Shaping a minibinder against SecB

The starting design is a 65-residue minibinder that lays its first strand alongside a strand of its target, the protein-export protein SecB from Alphaproteobacteria, and rests its helix against a largely hydrophobic surface nearby. All structures and binding effects here are computed, and none is measured.

Target sequence: MAEETGDNQQPQQPPQQNQQPQIRLNVQYVKDLSFEAPNAPEVFLKQNEQPKISISVDIDARRIEGNVFEVVLKLDVSAKRDDQPVFIVDLAYGAVCTMVNLPDEQIEPACLIEVPRMIFPFARRVIGDVTRDGGFPPLLLDPIDFVRLYQQNKQRQQATQQQQGEAEN

Starting binder: MKKYKDDPDYWQARPELEEEDDGVYVTVTFQRGGELLKEYEFYTKDSIYKVFDIFMEKAIEYFNQ

Modelled complex:
């Protein structure tokens, strides 16, 4: 392999194309959605006590091909009062994403943290809408608190600054 | 059944939250190819509606190891 280090005044080879790491969301979709209120209409007559909530989340990530992945955010929400179901919601919300210029060691956290963070607001809206359509006050999960995450992520600032520093170079 | 068993490019994170009388009981697991790699179990006074903040704290902790 020939090199260009002859006695030339040539500058270094031009830099490669944009090397800034990027997560591109190609498409988003509801893969599965169910809502059940098995004790309606009687459930609407008993309003003495707030229901207790259980939430199960399952974030699956899999490679489709090359640097393209599917991330599925499954949200299962159950509301109960006096050990009786008030409502049950099951949502599987998917996204196809492309990992552009991400180092291999960053792909898994991108799939399990960053992509869910990006798509969670849309899944949150779906759950709120379906619970309202079910005759209940909409169940709205809290939005992400970026100030709190920033403070917990102080030791990870180097990775963010490294990413910005690579784009600068 | 075993579609993604031993696939190093299949990853899962599973936070489970249950509201109790005075707080929220939380488990969070991380898996690759169906193999359990880490499990966290703890109690929090945070609202269960902060499910993603709660999960993100543990996910950041997990990947910072």
């Amino acid at each position: 392999m020939a090199e260009e280090t002859g006695d030339n005044q040539q500058p270094q080879q031009p830099p490669q194309q944009n090397q800034q790491p990027q997560i591109r969301l190609n498409v988003q979709y509801v893969k599965d959605l169910s809502f059940e209120a098995p004790n309606a209409p009687e459930v609407f007559l008993k309003q003495n006590e707030q229901p207790k909530i259980s939430i199960s989340v399952d974030i699956d990530a899999r490679r489709i091909e090359g640097n393209v992945f599917e991330v599925v955010l499954k949200l299962d929400v159950s509301a109960k009062r006096d050990d009786q179901p008030v409502f049950i919601v099951d949502l599987a919300y998917g996204a196809v994403c492309t990992m552009v210029n991400l180092p291999d060691e960053q792909i898994e956290p991108a799939c399990l943290i960053e992509v869910p963070r990006m798509i969670f607001p849309f899944a949150r809206r779906v759950i709120g809408d379906v619970t309202r359509d079910g005759g209940f006050p909409p169940l709205l999960l809290d939005p992400i608190d970026f100030v709190r995450l920033y403070q917990q992520n102080k030791q990870r600032q180097q990775a963010t600054q490294q990413q910005q520093g690579e784009a600068e170079n | 059944m075993k579609k993604y068993k031993d696939d190093p490019d299949y990853w899962q994170a599973r936070p489970e939250l249950e509201e109790e009388d005075d707080g929220v009981y939380v488990t969070v697991t991380f898996q690759r190819g169906g193999e359990l790699l880490k499990e966290y179990e703890f109690y929090t006074k945070d609202s269960i509606y902060k499910v993603f903040d709660i999960f993100m704290e543990k996910a950041i902790e997990y990947f910072n190891q």

The binder's strand pairs with SecB from Ile53 to Ala61, and binder Trp11 sits among the target's Phe69, Ile107 and Leu112. The binder's helix covers SecB's Ile113, Phe120 and Ile144. Each trial mutates the current lead, initially this design.

Do Asp9 to Val, Val51 to Ile and Glu57 to Tyr make a weaker binder? Yes, much weaker by prediction, with no reliable pose. The loop aspartate and helix glutamate had formed salt bridges with SecB's Arg63 and Arg148, while the valine touched its Ile55 and Leu141. Lost charge pairing or crowding could be responsible.

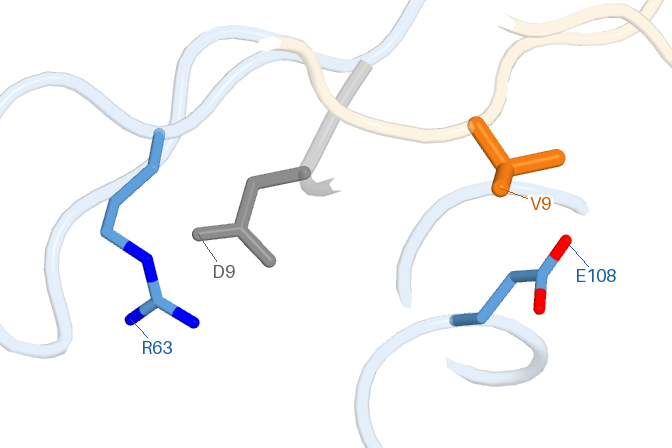
Asp9 to Val, overlaid on the earlier pose near Arg63 and Glu108, with the old side chain gray, the new one orange and target residues blue. Each close-up shows one of several predicted models, with close polar atoms joined by dashes; the text goes by what most predictions agree on, which may be fewer bonds.

Does binding get worse or better with Trp11 to Asn, Phe52 to Trp and Glu57 to Asn? Far worse, the prediction says, and no dependable pose emerges. Asparagine probably cannot replace tryptophan's broad hydrophobic contact, and a larger ring at 52 may crowd SecB's Pro116, Phe120 and Ile144. The charge pairing with target Arg148 also goes.

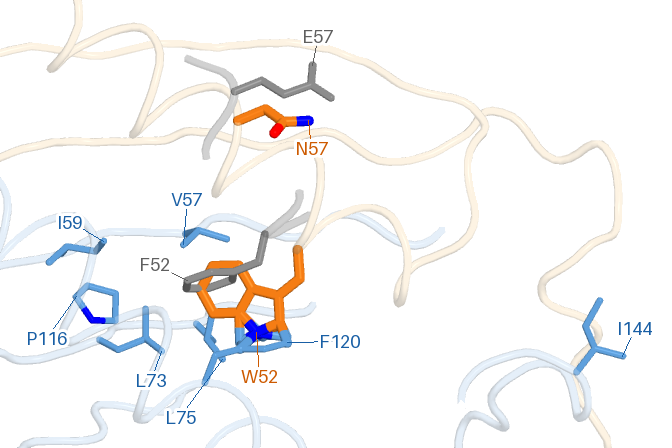
Phe52 to Trp and Glu57 to Asn, with target Pro116, Phe120 and Ile144.

Is a variant with Phe52 to Met and Asn64 to Ser worth making for tighter binding? Likely yes: it is predicted to bind better and becomes the current lead. Met52 keeps contact with SecB's Phe120 and Ile144, while binder Met56 takes over the contact with target Pro116. Ser64, at the helix end, gives up a hydrogen bond to SecB's Arg156. Flexible methionine may let the helix settle, though neither mutation is tested alone.

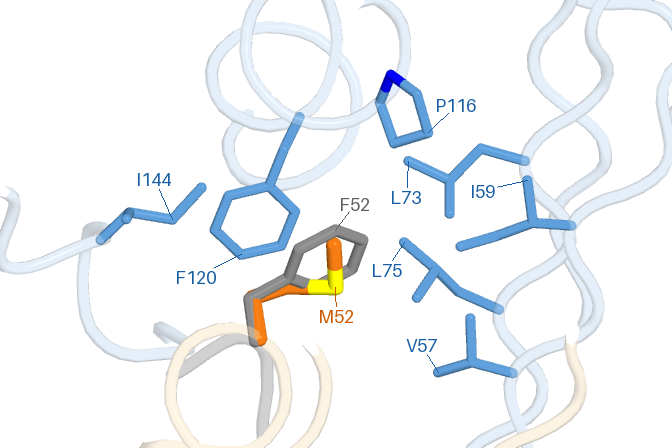
Phe52 to Met beside target Pro116, Phe120 and Ile144.

Do Gln12 to Glu, Asp46 to Leu and Lys50 to Gln hurt binding? Yes, badly in the model, which finds no convincing pose. The two loop mutations remove salt bridges to SecB's Arg148 and Asp142. Glu12 would also put a negative charge beside the target's Asp58 and Asp60, plausibly causing repulsion.

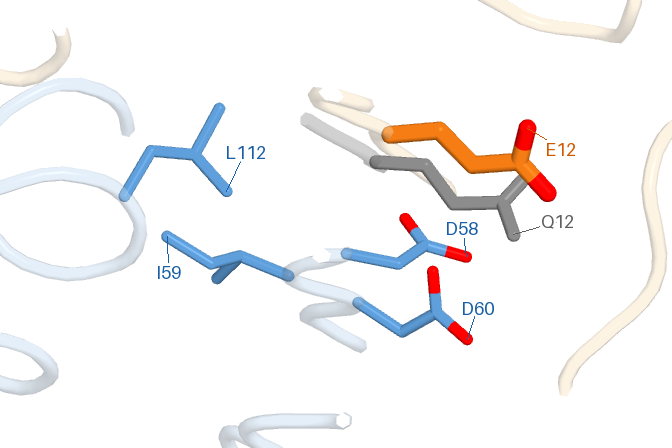
Gln12 to Glu near target Asp58 and Asp60.

Would Glu19 to Asp, Asp21 to Asn and Ile48 to Ala improve, impair or maintain binding? They are predicted to impair it, so the current lead stays. At the strand's end, Asp19 loses the hydrogen bonds to SecB's Ile53, and Asn21 loses the salt bridge to its Lys52. Ala48 still touches target Ile55 but falls short of Ile53. Together they appear to loosen this edge of the interface.

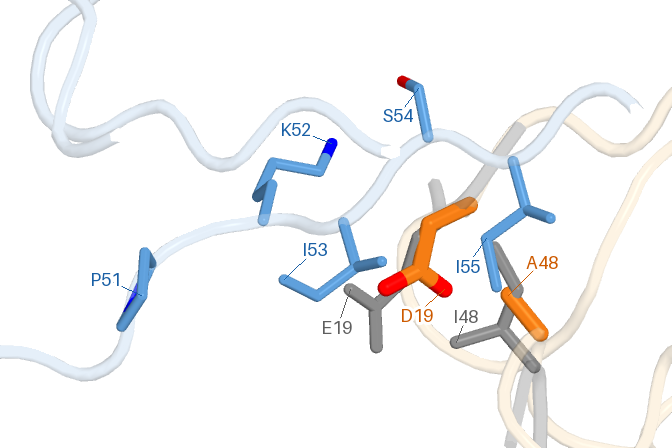
Glu19 to Asp and Ile48 to Ala around target Lys52, Ile53 and Ile55.

Is the binder weaker with Gln12 to Arg and Phe63 to Leu? No, just equivalent by prediction, and neither is kept. Arg12 forms salt bridges with SecB's Asp58 and Asp60, but the smaller Leu63 on the helix no longer reaches its Leu112. The binder also loses Arg32's salt bridge to target Glu108, so gains and losses may cancel.

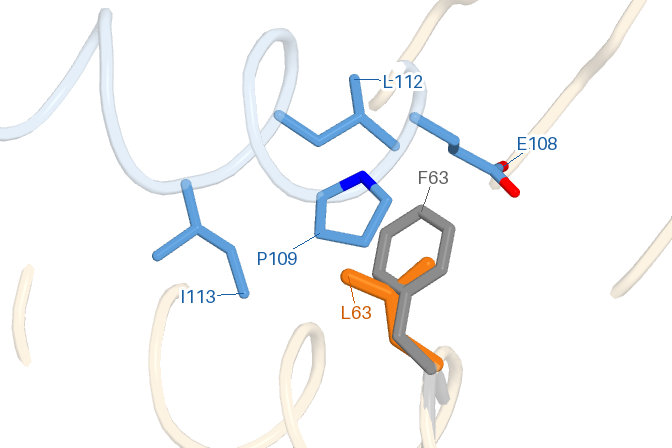
Phe63 to Leu beside target Glu108, Pro109, Leu112 and Ile113.

Do Tyr4 to Asp and Glu57 to Tyr make binding worse or better? Neither, by prediction, so both are dropped. Asp4 lets go of SecB's Arg62, while Tyr57 trades the salt bridge to target Arg148 for contact with Arg156. Since tyrosine is tolerated here, the first trial's predicted loss more plausibly involves Val9 or Ile51.

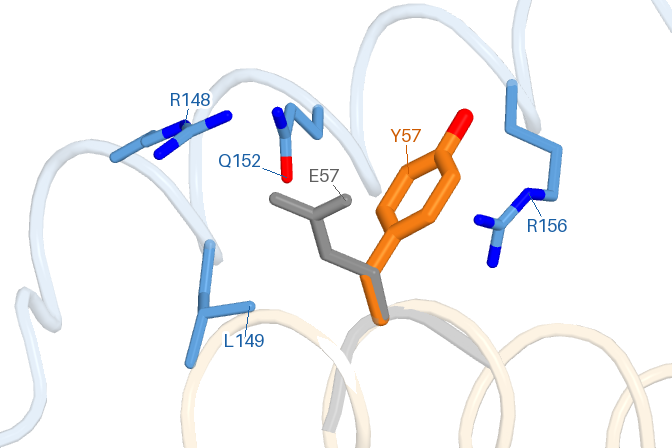
Glu57 to Tyr among target Arg148, Gln152 and Arg156.

Are Tyr10 to His, Lys50 to Ser and Asp53 to Asn worth synthesizing? Likely yes: predicted binding improves, and all three enter the current lead. His10 preserves the hydrogen bond to SecB's Asp60. Ser50 replaces a salt bridge to target Asp142 with a hydrogen bond and removes a positive charge near Arg148. Neutral Asn53 bonds to the target backbone at Pro143 as well as Asp145. Less repulsion and the extra bond may both contribute.

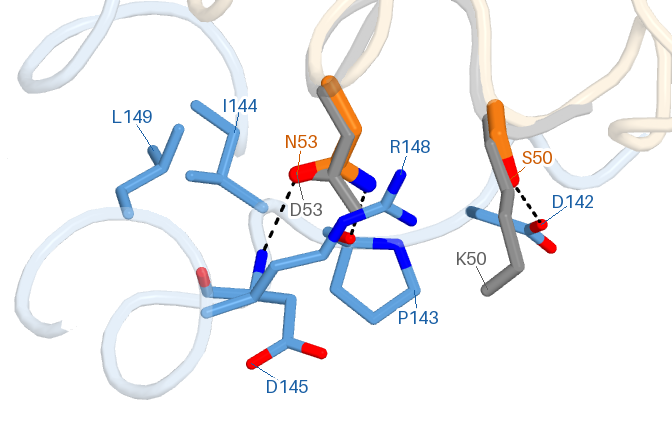
Asp53 to Asn and Lys50 to Ser near target Asp142, Pro143, Asp145 and Arg148.

Do Pro15 to Leu, Glu16 to Asp and Leu17 to Ala hurt binding? No, they are predicted to help, and this variant becomes the current lead. Positions 15 and 17 keep their backbone pairing with SecB's Val57 and Ile55, while binder Asp16 and Arg14 gain hydrogen bonds to its Ser56. Replacing proline frees a backbone NH and may make the strand more regular, though the mutations share the credit.

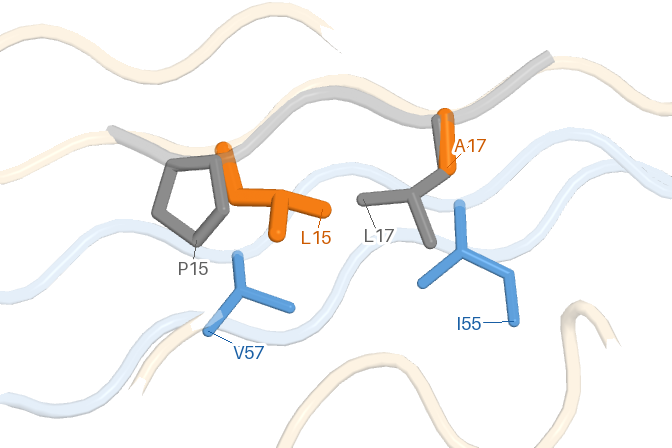
Pro15 to Leu and Leu17 to Ala along target Ile55 and Val57.

Will Met52 to Phe, Asn53 to Asp and Ile60 to Phe improve, impair or maintain binding? They are expected to maintain it, leaving the current lead in place. Phe52 adds contacts with SecB's Pro116 and Arg117, and Phe60 reaches its Ile113. Asp53 loses the bond to target Pro143 and puts a like charge near Asp145. Extra packing may offset the poorer polar fit.

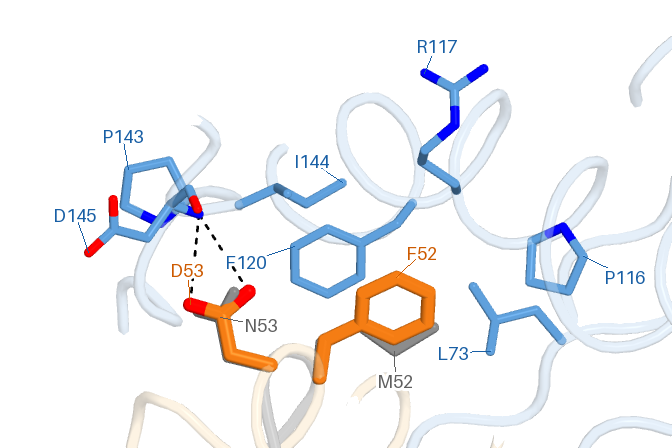
Met52 to Phe and Asn53 to Asp near target Pro116, Phe120, Pro143 and Asp145.

Do Arg32 to Glu and Glu57 to Leu weaken the binder? No, the model rates it about equal, and neither is retained. Glu32, on the second strand, turns a salt bridge with SecB's Glu108 into a like-charge encounter. Leu57 swaps its salt bridge for packing against target Arg148 and Leu149. Neither bridge appears essential.

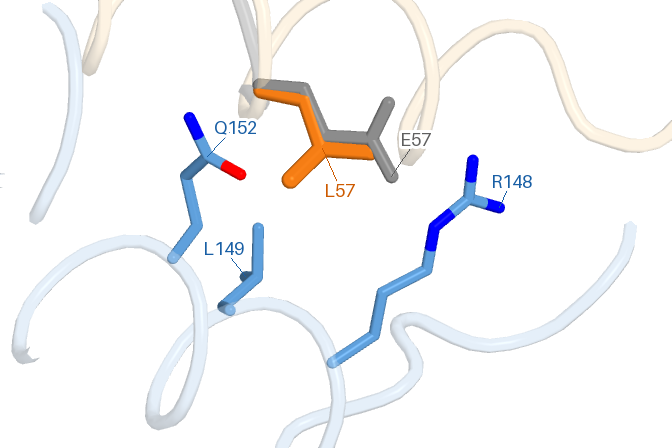
Glu57 to Leu beside target Arg148, Leu149 and Gln152.

Is binding worse or better with Tyr4 to Leu and Asn53 to Tyr? Neither, as modelled, and the current lead stands. Leu4 loses touch with SecB's Arg62. Tyr53 gives up the backbone bonds to target Pro143 and Asp145 but hydrogen-bonds to Arg148 and Gln152, which may compensate.

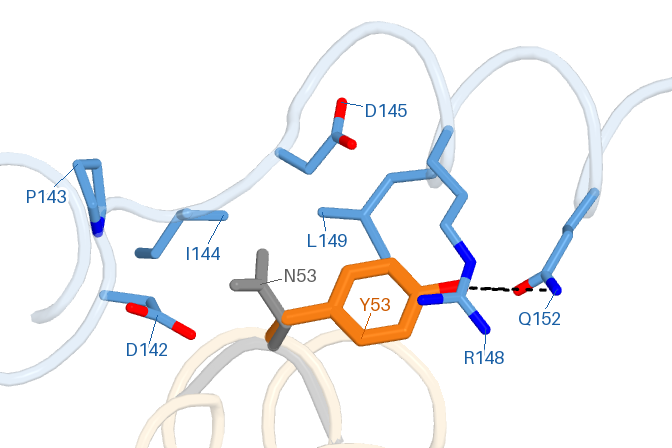
Asn53 to Tyr among target Pro143, Asp145, Arg148 and Gln152.

Is it worth making Tyr4 to Phe, Leu15 to Phe and Asn53 to Leu? No, this variant is predicted to bind worse and is set aside. Phe4 loses SecB's Arg62, as other substitutions did without evident cost. Leu53 touches target Asp145, Arg148 and Leu149 but makes no hydrogen bonds. Phe15 stays paired with SecB's Val57, yet binder Val51 loses contact with that residue, perhaps through crowding.

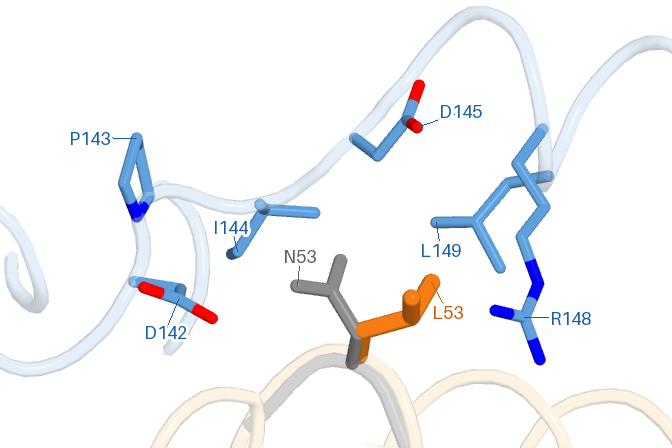
Asn53 to Leu near target Asp145, Arg148 and Leu149.

Do Trp11 to Met and Tyr43 to Leu hurt binding? No, predicted binding is essentially unchanged, and neither goes forward. Met11 keeps the tryptophan's contacts except SecB's Ile107, suggesting that a long hydrophobic side chain can serve here without a ring. Position 43, on the third strand, makes no lasting target contact either way.

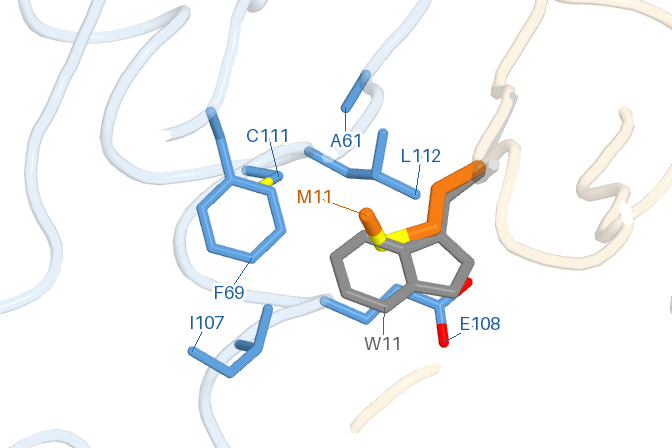
Trp11 to Met among target Ala61, Phe69, Ile107 and Leu112.

Should Leu15 to Met, Ser47 to Glu and Ser64 to Thr improve, impair or maintain binding? They are predicted to maintain it and are not adopted. Met15 meets SecB's Val57 as leucine does. Position 47 loses only a faint contact with target Asp142, and Thr64 adds a hydrogen bond to Arg156 with no evident net benefit.

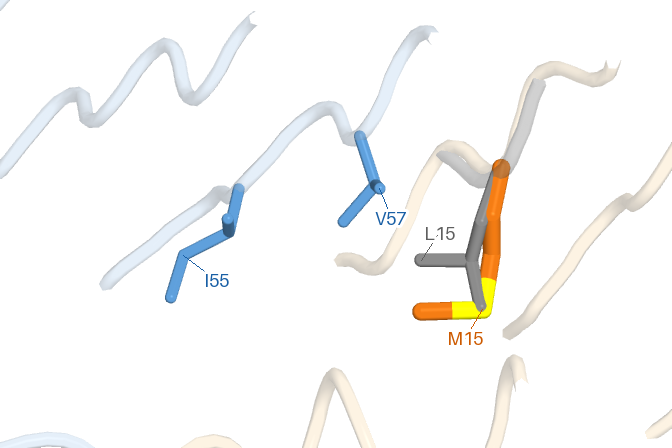
Leu15 to Met beside target Ile55 and Val57.

Do Asp16 to Ile, Glu19 to Gln and Glu20 to Asp give a weaker binder? No, an equivalent one by prediction, so the current lead remains. The hydrogen bonds to SecB's Ser56 disappear, but Gln19 keeps those to its Ile53, and position 20 only grazes target Lys52 before and after. The preserved strand pairing may be what counts.

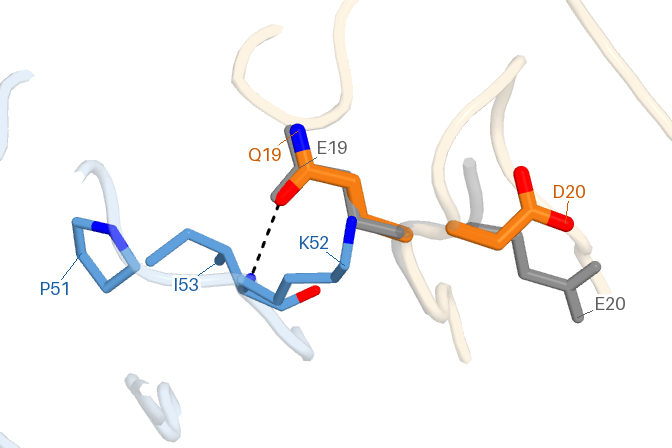
Glu19 to Gln and Glu20 to Asp near target Lys52 and Ile53.

The best design overall carries His10, Leu15, Asp16, Ala17, Ser50, Met52, Asn53 and Ser64. It is predicted to bind far better than the start, with a confidently modelled interface.

Final binder: MKKYKDDPDHWQARLDAEEEDDGVYVTVTFQRGGELLKEYEFYTKDSIYSVMNIFMEKAIEYFSQ

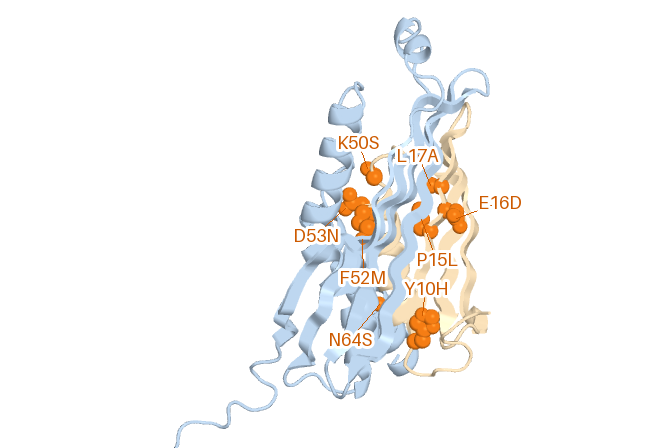
The final complex, with SecB pale blue, the binder pale orange and side chains that differ from the start as orange spheres.

Against SecB, the predictions favor a strand paired with the target from Ile53 to Ala61, with a large hydrophobic side chain, tryptophan or methionine, at binder position 11. They favor leucine or methionine at 15, and glutamate or glutamine at 19. Binder Ile48, Val51, Met56 and Phe63 supply hydrophobic packing, along with methionine or phenylalanine at 52. Near SecB's acidic Asp142 and Asp145, they favor neutral hydrogen-bonding residues, serine at 50 and asparagine at 53. Binder positions 4, 32, 57 and 64 look tolerant.

The warnings are less certain, because each comes from combined mutations. The predictions argue against a small polar residue at 11, an acid at 12, extra bulk at 51, tryptophan at 52, and phenylalanine at 15 together with leucine at 53. They also discourage removing the charges at 9, 21 and 46, or shortening the side chains at 19 and 48.